# A nanobody against ribosome-binding factor A

A phenylalanine projects from a strand of bacterial ribosome-binding factor A, and the starting nanobody surrounds its ring with side chains from the framework and all three binding loops (CDRs). Nothing here is measured in a lab: the structures and the effect of every substitution are computed predictions.

Target sequence: MKISERSQKLAHVIQSQLPALVDKFTTPNQVGFLTVSAVEVSGDLGVADIFVNTIGGPKDYIKYLAKIAPKLQHEIAKIVQTRRVCRFRFVENQAPAYVRKIQDKFED

Starting nanobody: EVQLVESGGGLVQPGGSLRLSCAASGRTISNFKIGWFRQAPGQEREFVALIRVSTGRTDYSDSAKGRFTISRDNAKNTVYLQMNSLKPEDTGVYFCAAQDDDYPGYIYWGQGTQVTVSS

Predicted starting complex, target first:
Amino acid sequence: MKISERSQKLAHVIQSQLPALVDKFTTPNQVGFLTVSAVEVSGDLGVADIFVNTIGGPKDYIKYLAKIAPKLQHEIAKIVQTRRVCRFRFVENQAPAYVRKIQDKFED
Amino acid sequence: EVQLVESGGGLVQPGGSLRLSCAASGRTISNFKIGWFRQAPGQEREFVALIRVSTGRTDYSDSAKGRFTISRDNAKNTVYLQMNSLKPEDTGVYFCAAQDDDYPGYIYWGQGTQVTVSS
């Protein structure tokens, strides 16, 4: 089963462009040292699951990202030259091994 | 792949100063964001300072602003944190972290250097 080429292309654009946009509209005090490890766009282009982690950010950084998601969606829409893009859903994921080593201290 | 080695930690009295170094090897850090984070025992890691190496743009936590300065030396592939007016609250392990702006899914970490400000 293949993800559509359009969904894959949009996911790639989001993954490559979103970190700079977040850096533009936020500070490290709001989101910490943010990583985007993966983006998965639904086949109907309705939702993008954006897998993120942070180091040094507040516990509620996901809520902050969700609050500014419409602004981020607007900026991505401008980059891909369309009226709108899918809704962004930010998901905290398990970090790569070296980042996960630090986060294991917070498991409870 | 990048390796980071922190140095410059130690024991200092309140009001004292320390200069931390984060030496990078493996690749030049010209397109990286590099920051300092600290962790006291039983606490979550907190942001201290960040520099975008390409532009020199810096950001500081509220607790660091006015007392700490992050800087870079591109020739030495090294980032520094000058810490002045140290307080007991600054005690902790200071970690250097680096992220390549072209590959933002990975963060490289050093092993940390201990800073102790005794009252």
């Amino acid at each position: 089963m293949k993800i559509s080429e359009r969904s894959q292309k949009l996911a790639h654009v989001i993954q490559s462009q979103l970190p700079a946009l977040v850096d533009k509209f936020t500070t490290p005090n709001q989101v910490g040292f943010l990583t985007v490890s993966a983006v998965e766009v639904s086949g109907d282009l309705g939702v993008a699951d954006i897998f993120v982690n942070t180091i040094g950010g507040p516990k509620d950084y996901i809520k902050y990202l969700a609050k500014i998601a419409p602004k981020l969606q607007h900026e991505i829409a401008k980059i891909v030259q369309t009226r709108r893009v899918c809704r962004f859903r930010f998901v905290e994921n398990q970090a790569p091994a070296y980042v996960r080593k630090i986060q294991d201290k917070f498991e409870d | 792949e990048v390796q980071l080695v922190e140095s410059g930690g130690g024991l200092v009295q309140p009001g004292g100063s320390l200069r931390l170094s984060c030496a990078a090897s493996g690749r030049t850090i010209s397109n990286f964001k590099i920051g300092w984070f600290r962790q006291a025992p039983g606490q979550e890691r907190e942001f201290v300072a960040l520099i975008r190496v390409s532009t020199g743009r810096t950001d500081y936590s509220d607790s660091a602003k006015g007392r700490f300065t992050i800087s870079r030396d591109n020739a030495k592939n090294t980032v520094y944190l000058q810490m002045n007016s140290l307080k007991p609250e600054d005690t902790g392990v200071y970690f250097c972290a680096a992220q390549d702006d072209d590959y933002p899914g990975y963060i490289y970490w050093g092993q940390g250097t201990q800073v102790t400000v005794s009252s």

Numbering runs sequentially along each chain, not by an antibody scheme. Target residues are always marked as such; all others are the binder's.

## Around target Pro28 and Phe33

The phenylalanine is target Phe33, held by Lys33, Phe37, Leu50, Ala97, Gln99 and Ile107. Nearby, the framework covers target Ile55, while CDR2 reaches target Asp23 and Pro28.

Arginine in place of Asp59, with valine in place of Ile107, renders the binder far less potent in predicted binding. Originally, Asp59 rests against target Pro28, and Ile107 against target Phe33 and Thr35. This design cannot be placed reliably on the target, so its contacts offer no explanation.

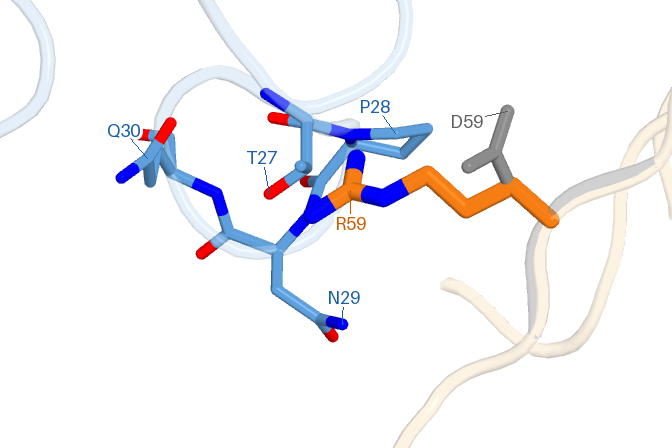
Arginine in place of Asp59, overlaid on the earlier pose near target Thr27, Pro28 and Asn29, with the old side chain gray, the new one orange and target residues blue. Dashes in these pictures mark polar contacts in a single prediction; the text follows the consensus of the predictions, so the two can differ.

The form with phenylalanine in place of Asp59 and lysine in place of Gly105 is predicted to grip the target less tightly. Gly105 grazes the target strand from Thr35 to Ser37, where a long side chain may be awkward. The new pose is uncertain, however, and either substitution could be responsible.

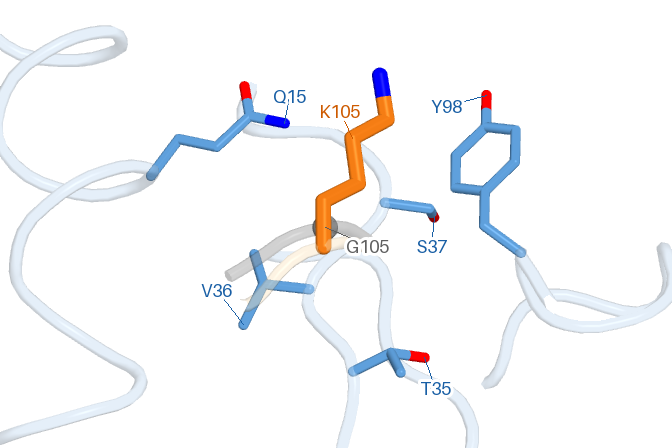
Lysine in place of Gly105, beside target Thr35, Val36 and Ser37.

With tyrosine in place of Ala97, predicted binding weakens sharply. Alanine's methyl group sits directly against target Phe33. No dependable pose emerges with tyrosine, plausibly because it fills the space that the target's ring needs.

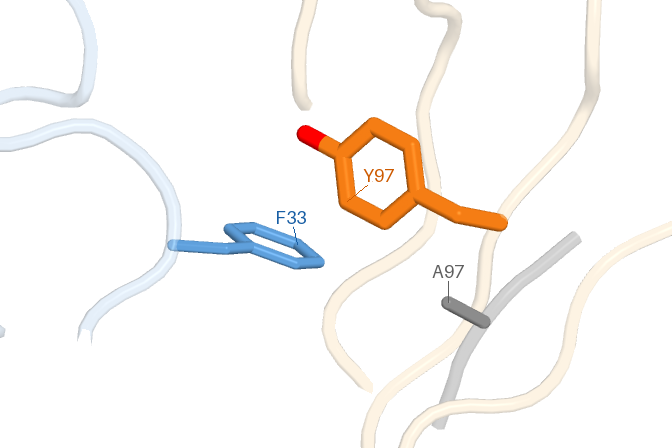
Tyrosine in place of Ala97, beside target Phe33.

## The target helix at Pro19 and Asp23

A change is made to the binder: serine in place of Pro104. The predicted outcome for binding is essentially no change. Proline's contact with target Pro19 disappears and the pose shifts, breaking Gln99's hydrogen bond to the target Leu34 backbone. Tyr103 may compensate, since it now meets target Pro19 and hydrogen-bonds to target Asp23. The serine is not kept.

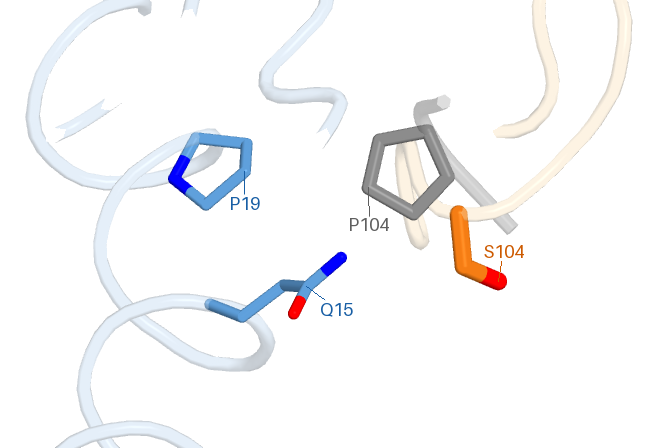
Serine in place of Pro104, near target Gln15 and Pro19.

Against the target, lysine in place of Arg57 plus proline in place of Tyr108 makes for about the same predicted binding. Arg57 only brushes target Asp23 and Thr26, and lysine makes no lasting contact. Neither residue at position 108 engages the target, so there is probably little to lose. The starting nanobody remains the best design so far.

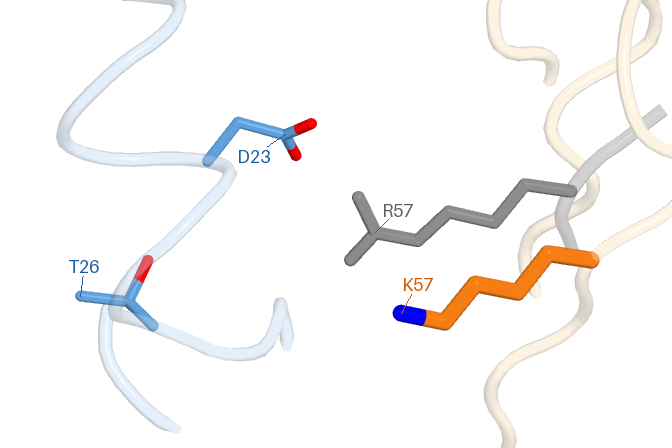
Lysine in place of Arg57, near target Asp23 and Thr26.

Tyrosine in place of Arg52, together with phenylalanine in place of Arg57, is expected to weaken binding greatly. Arg52 forms a salt bridge with target Asp23, which neither aromatic residue can supply. Lost charge or added bulk could matter, but there is no trustworthy pose to distinguish them.

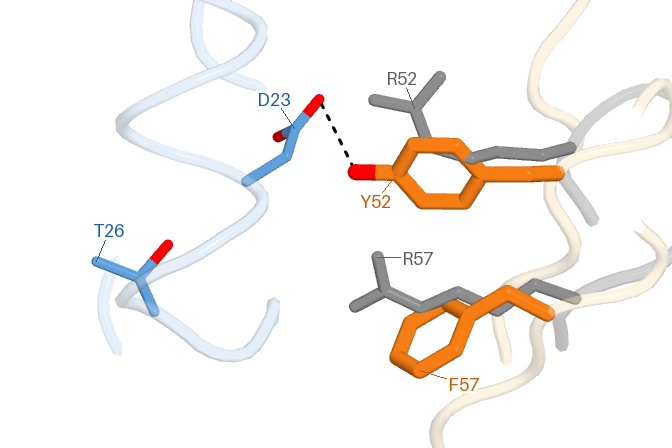
Tyrosine in place of Arg52 and phenylalanine in place of Arg57, near target Asp23 and Thr26.

Histidine in place of Arg52, with serine in place of Val53, renders the binder more potent in predicted binding. Histidine still touches target Asp23 without the salt bridge, so that bridge appears dispensable. Ser53, like the valine, has no steady target contact. In CDR3, Pro104 now meets target Val36, and Gly105 forms a backbone-to-backbone hydrogen bond with it, suggesting a better seat along the strand. Both substitutions are carried forward.

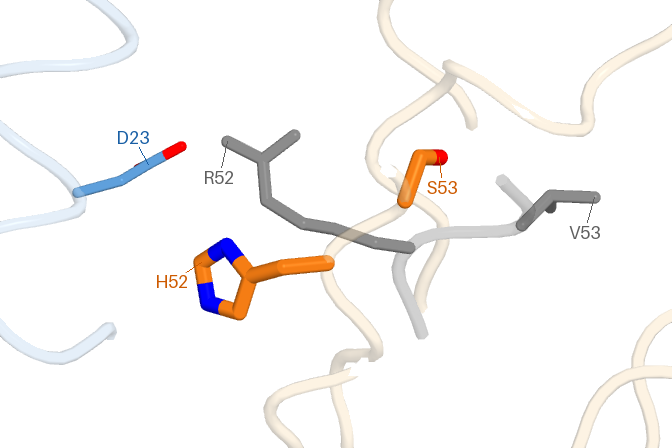
Histidine in place of Arg52 and serine in place of Val53, near target Asp23.

The form with aspartate in place of Thr55 and isoleucine in place of Thr58 is predicted to grip more tightly than the best design so far. Neither threonine holds the target, nor does Ile58, and Asp55 brings a like charge near target Asp23. The benefit may be indirect: His52 now hydrogen-bonds to the backbone of target Asp23, the backbones of Ser53 and Ser54 bond to the same residue, and Asp101's charge no longer crowds it. Both substitutions are kept.

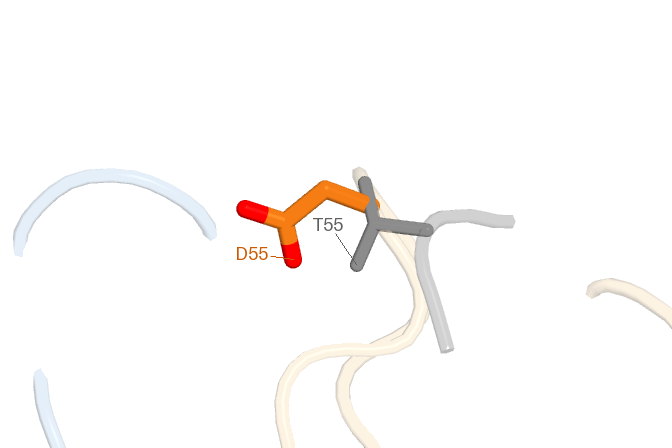
Aspartate in place of Thr55, with no target residue close enough to draw.

With leucine in place of Gln99 and arginine in place of Ile107, modelled binding weakens greatly. Leucine still touches target Phe33 but cannot make glutamine's hydrogen bond to target Leu34. Arginine also stays against target Phe33, bonding to its backbone and to target Thr35 and Asn53. Meanwhile, CDR2 loses its newly gained bonds to target Asp23, a reminder that local gains can accompany distant losses.

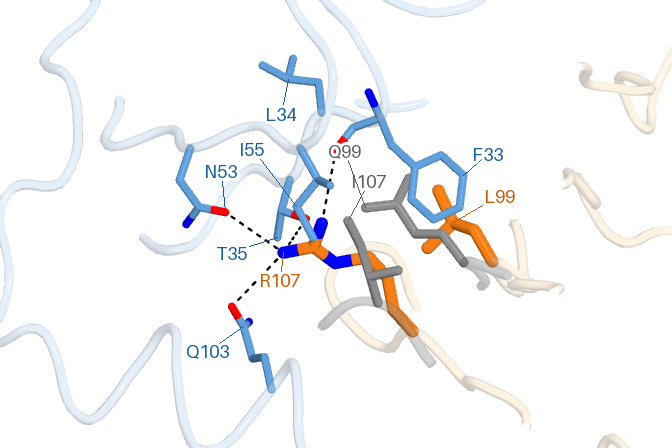
Leucine in place of Gln99 and arginine in place of Ile107, among target Phe33, Leu34, Thr35 and Asn53.

A single change is made: leucine in place of Asp101. The computed outcome for binding is an improvement. Aspartate touches target Pro19, whereas leucine spans target Pro19 and Asp23. A nonpolar side chain probably suits the proline ring, and it removes a negative charge from beside an acidic helix residue. Leu101 joins the best design so far.

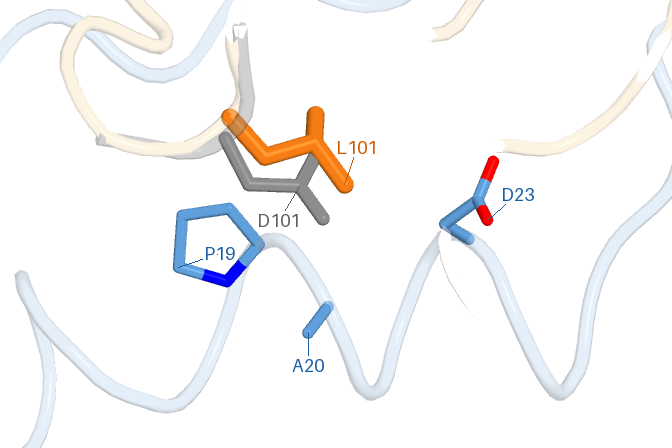
Leucine in place of Asp101, beside target Pro19, Ala20 and Asp23.

## The CDR2 side of the interface

Methionine in place of Leu50 plus histidine in place of Tyr106 makes for a worse predicted binder. Methionine retains leucine's contacts with target Pro28 and Phe33, while histidine gives up a glancing touch on target Thr35. Gln99's bond to target Leu34 also disappears, which may reflect disturbed packing around the target's ring, though neither substitution is isolated.

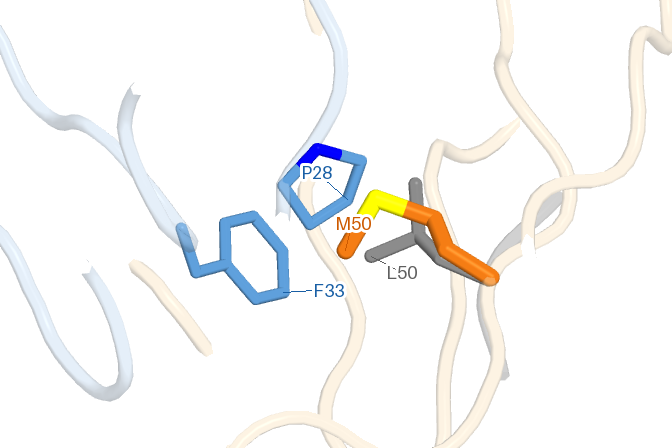
Methionine in place of Leu50, beside target Pro28 and Phe33.

Leucine in place of both Ser53 and Ser54 is expected to weaken binding. Both serines hydrogen-bond to target Asp23 through their backbones, and Ser54 adds its hydroxyl. Neither leucine keeps a steady contact, suggesting that this turn approaches the aspartate more easily with small, polar residues.

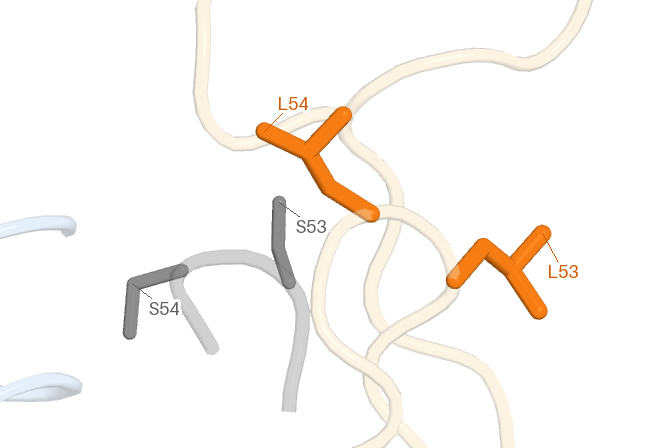
Leucine in place of Ser53 and Ser54, with the earlier binder overlaid on the new pose and no target residue close enough to draw.

Valine in place of Ser53, with phenylalanine in place of Pro104, renders the binder far less potent in predicted binding. Valine only skims target Asp23, losing serine's backbone bond. Phenylalanine leaves target Pro19 and Val36 for target His12, Gln15 and Ser16, and Gly105 loses its bond to target Val36. With both loops disturbed, this design alone cannot apportion the loss.

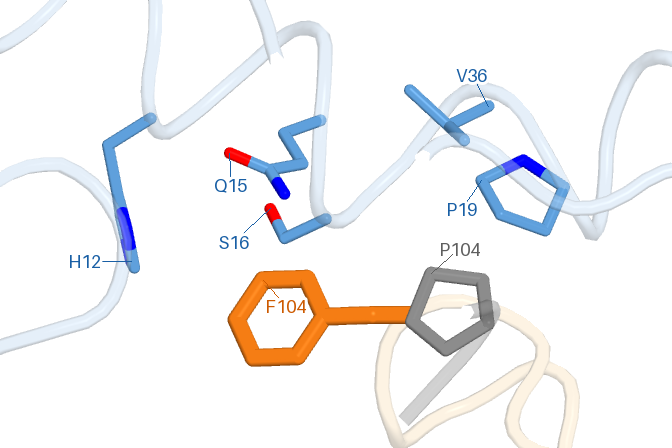
Phenylalanine in place of Pro104, among target His12, Gln15, Ser16, Pro19 and Val36.

## CDR3 along the target strand

The form with valine in place of both Gly105 and Ile107 is predicted to grip much less tightly. Val105 touches target Ser37, but the backbone bonds from positions 104 and 105 to target Val36 are gone. Val107 keeps target Phe33 and loses target Thr35. Branching at 105 may hinder the backbone pairing, and the shorter reach at 107 may contribute.

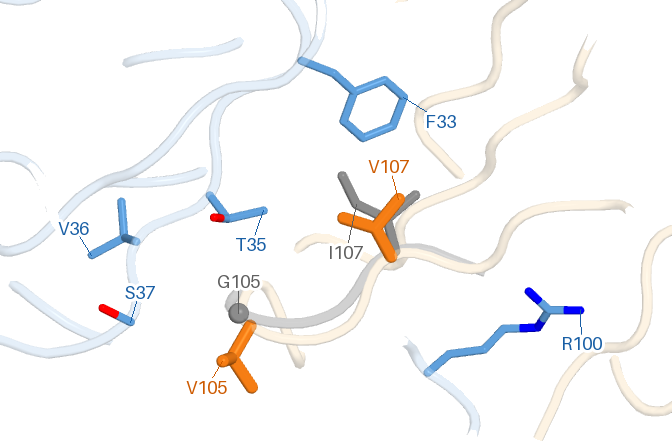
Valine in place of Gly105 and Ile107, along target Phe33, Thr35, Val36 and Ser37.

With valine in place of Ser53 and aspartate in place of Ile107, computed binding weakens. This time valine preserves the backbone bond to target Asp23. Aspartate trades isoleucine's packing against target Thr35 for a hydrogen bond, and Pro104 loses its backbone bond to target Val36. A carboxylate is probably a poor partner for target Phe33, which it still touches.

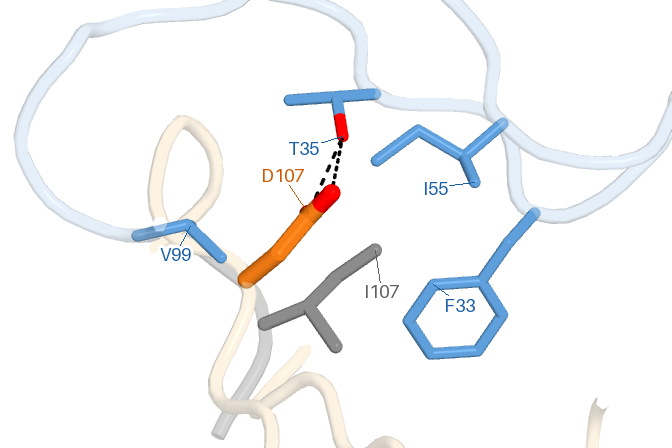
Aspartate in place of Ile107, near target Phe33, Thr35 and Ile55.

Two changes are made: glutamate in place of Asp59 and glutamate in place of Gly105. The predicted outcome for binding is a decline. Glu59 retains contact with target Thr27 and Pro28. Glu105 preserves the backbone bond to target Val36 and adds contacts with target Ser37 and Tyr98. Lys33 slips away from target Asp23, but the contacts do not clearly explain the result.

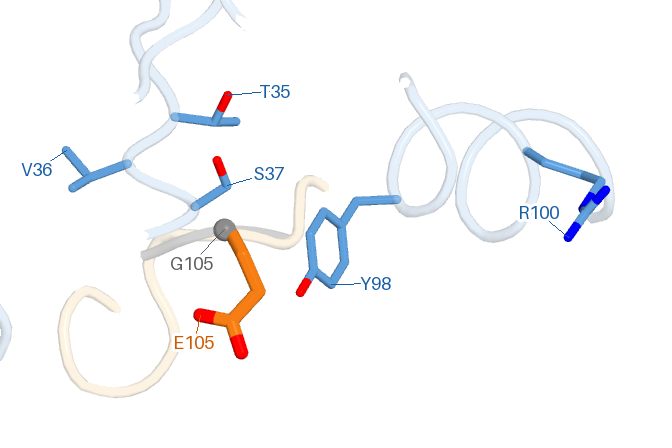
Glutamate in place of Gly105, near target Val36, Ser37 and Tyr98.

Against the target, threonine in place of Gln99 makes for a much worse predicted binder. Threonine touches target Phe33 and Thr35 but drops the bond to the target Leu34 backbone, which Lys33 takes over. Phe47 and Tyr60 also lose target Asn29. Glutamine's reach probably helps seat the whole binder, although the earlier Ser104 design loses the same bond without evident cost.

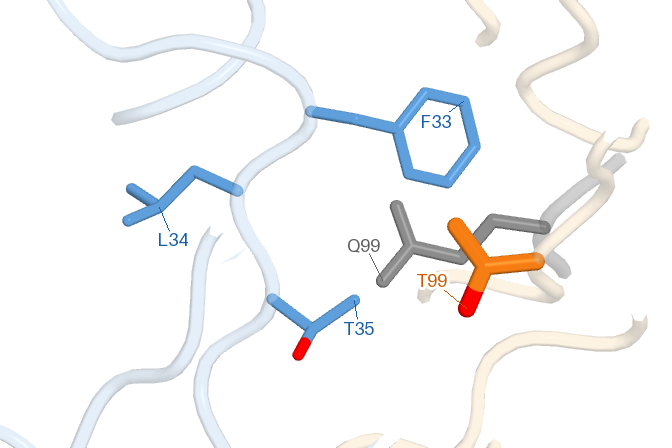
Threonine in place of Gln99, beside target Phe33, Leu34 and Thr35.

Phenylalanine in place of Pro104, now alone, is expected to weaken binding greatly. It again exchanges target Pro19 and Val36 for target His12, Gln15 and Ser16, and the backbone pairing with target Val36 is lost. Because serine is tolerated here in the starting nanobody, the likelier problem is a bulky ring displacing the loop, rather than a strict need for proline.

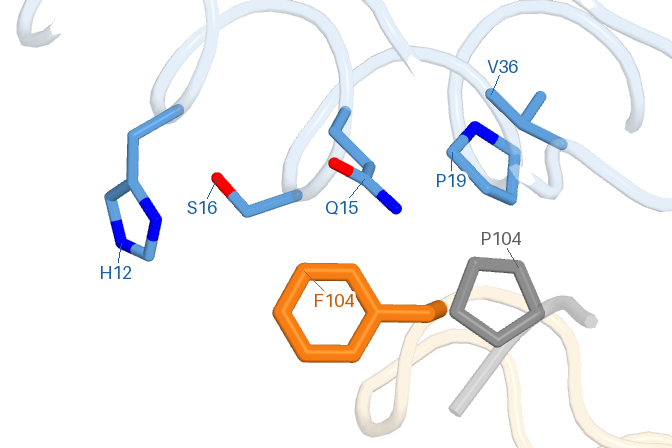
Phenylalanine in place of Pro104, near target His12, Gln15, Ser16, Pro19 and Val36.

## The whole interface

The best design overall carries His52, Ser53, Asp55, Ile58 and Leu101. It is predicted to bind far better than the starting nanobody, with a confidently modelled interface.

Final sequence: EVQLVESGGGLVQPGGSLRLSCAASGRTISNFKIGWFRQAPGQEREFVALIHSSDGRIDYSDSAKGRFTISRDNAKNTVYLQMNSLKPEDTGVYFCAAQDLDYPGYIYWGQGTQVTVSS

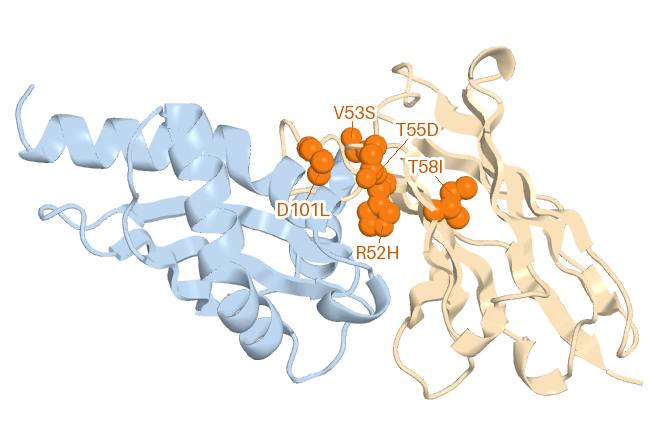
The final complex, with the target pale blue, the binder pale orange and side chains that differ from the start as orange spheres.

The predictions favor a close-fitting, largely nonpolar pocket around target Phe33, with a small Ala97, aliphatic Leu50 and Ile107, and Gln99 reaching the target Leu34 backbone. Phe37, Arg45 and Trp109 cover target Ile55 in the final design, though none is tested by substitution.

At the helix, they favor a compact, polar His52, Ser53 and Ser54 turn that hydrogen-bonds to target Asp23, and leucine over aspartate at 101 against target Pro19. Along the strand, they favor Pro104 and Gly105, whose backbones pair with target Val36.

The clearest things to avoid are aromatic bulk at 97 or 104 and shortening Gln99 to threonine. Larger residues at 53, 54 or 105, charge at 107 and replacements for Asp59 also look unfavorable, but that evidence comes only from paired substitutions.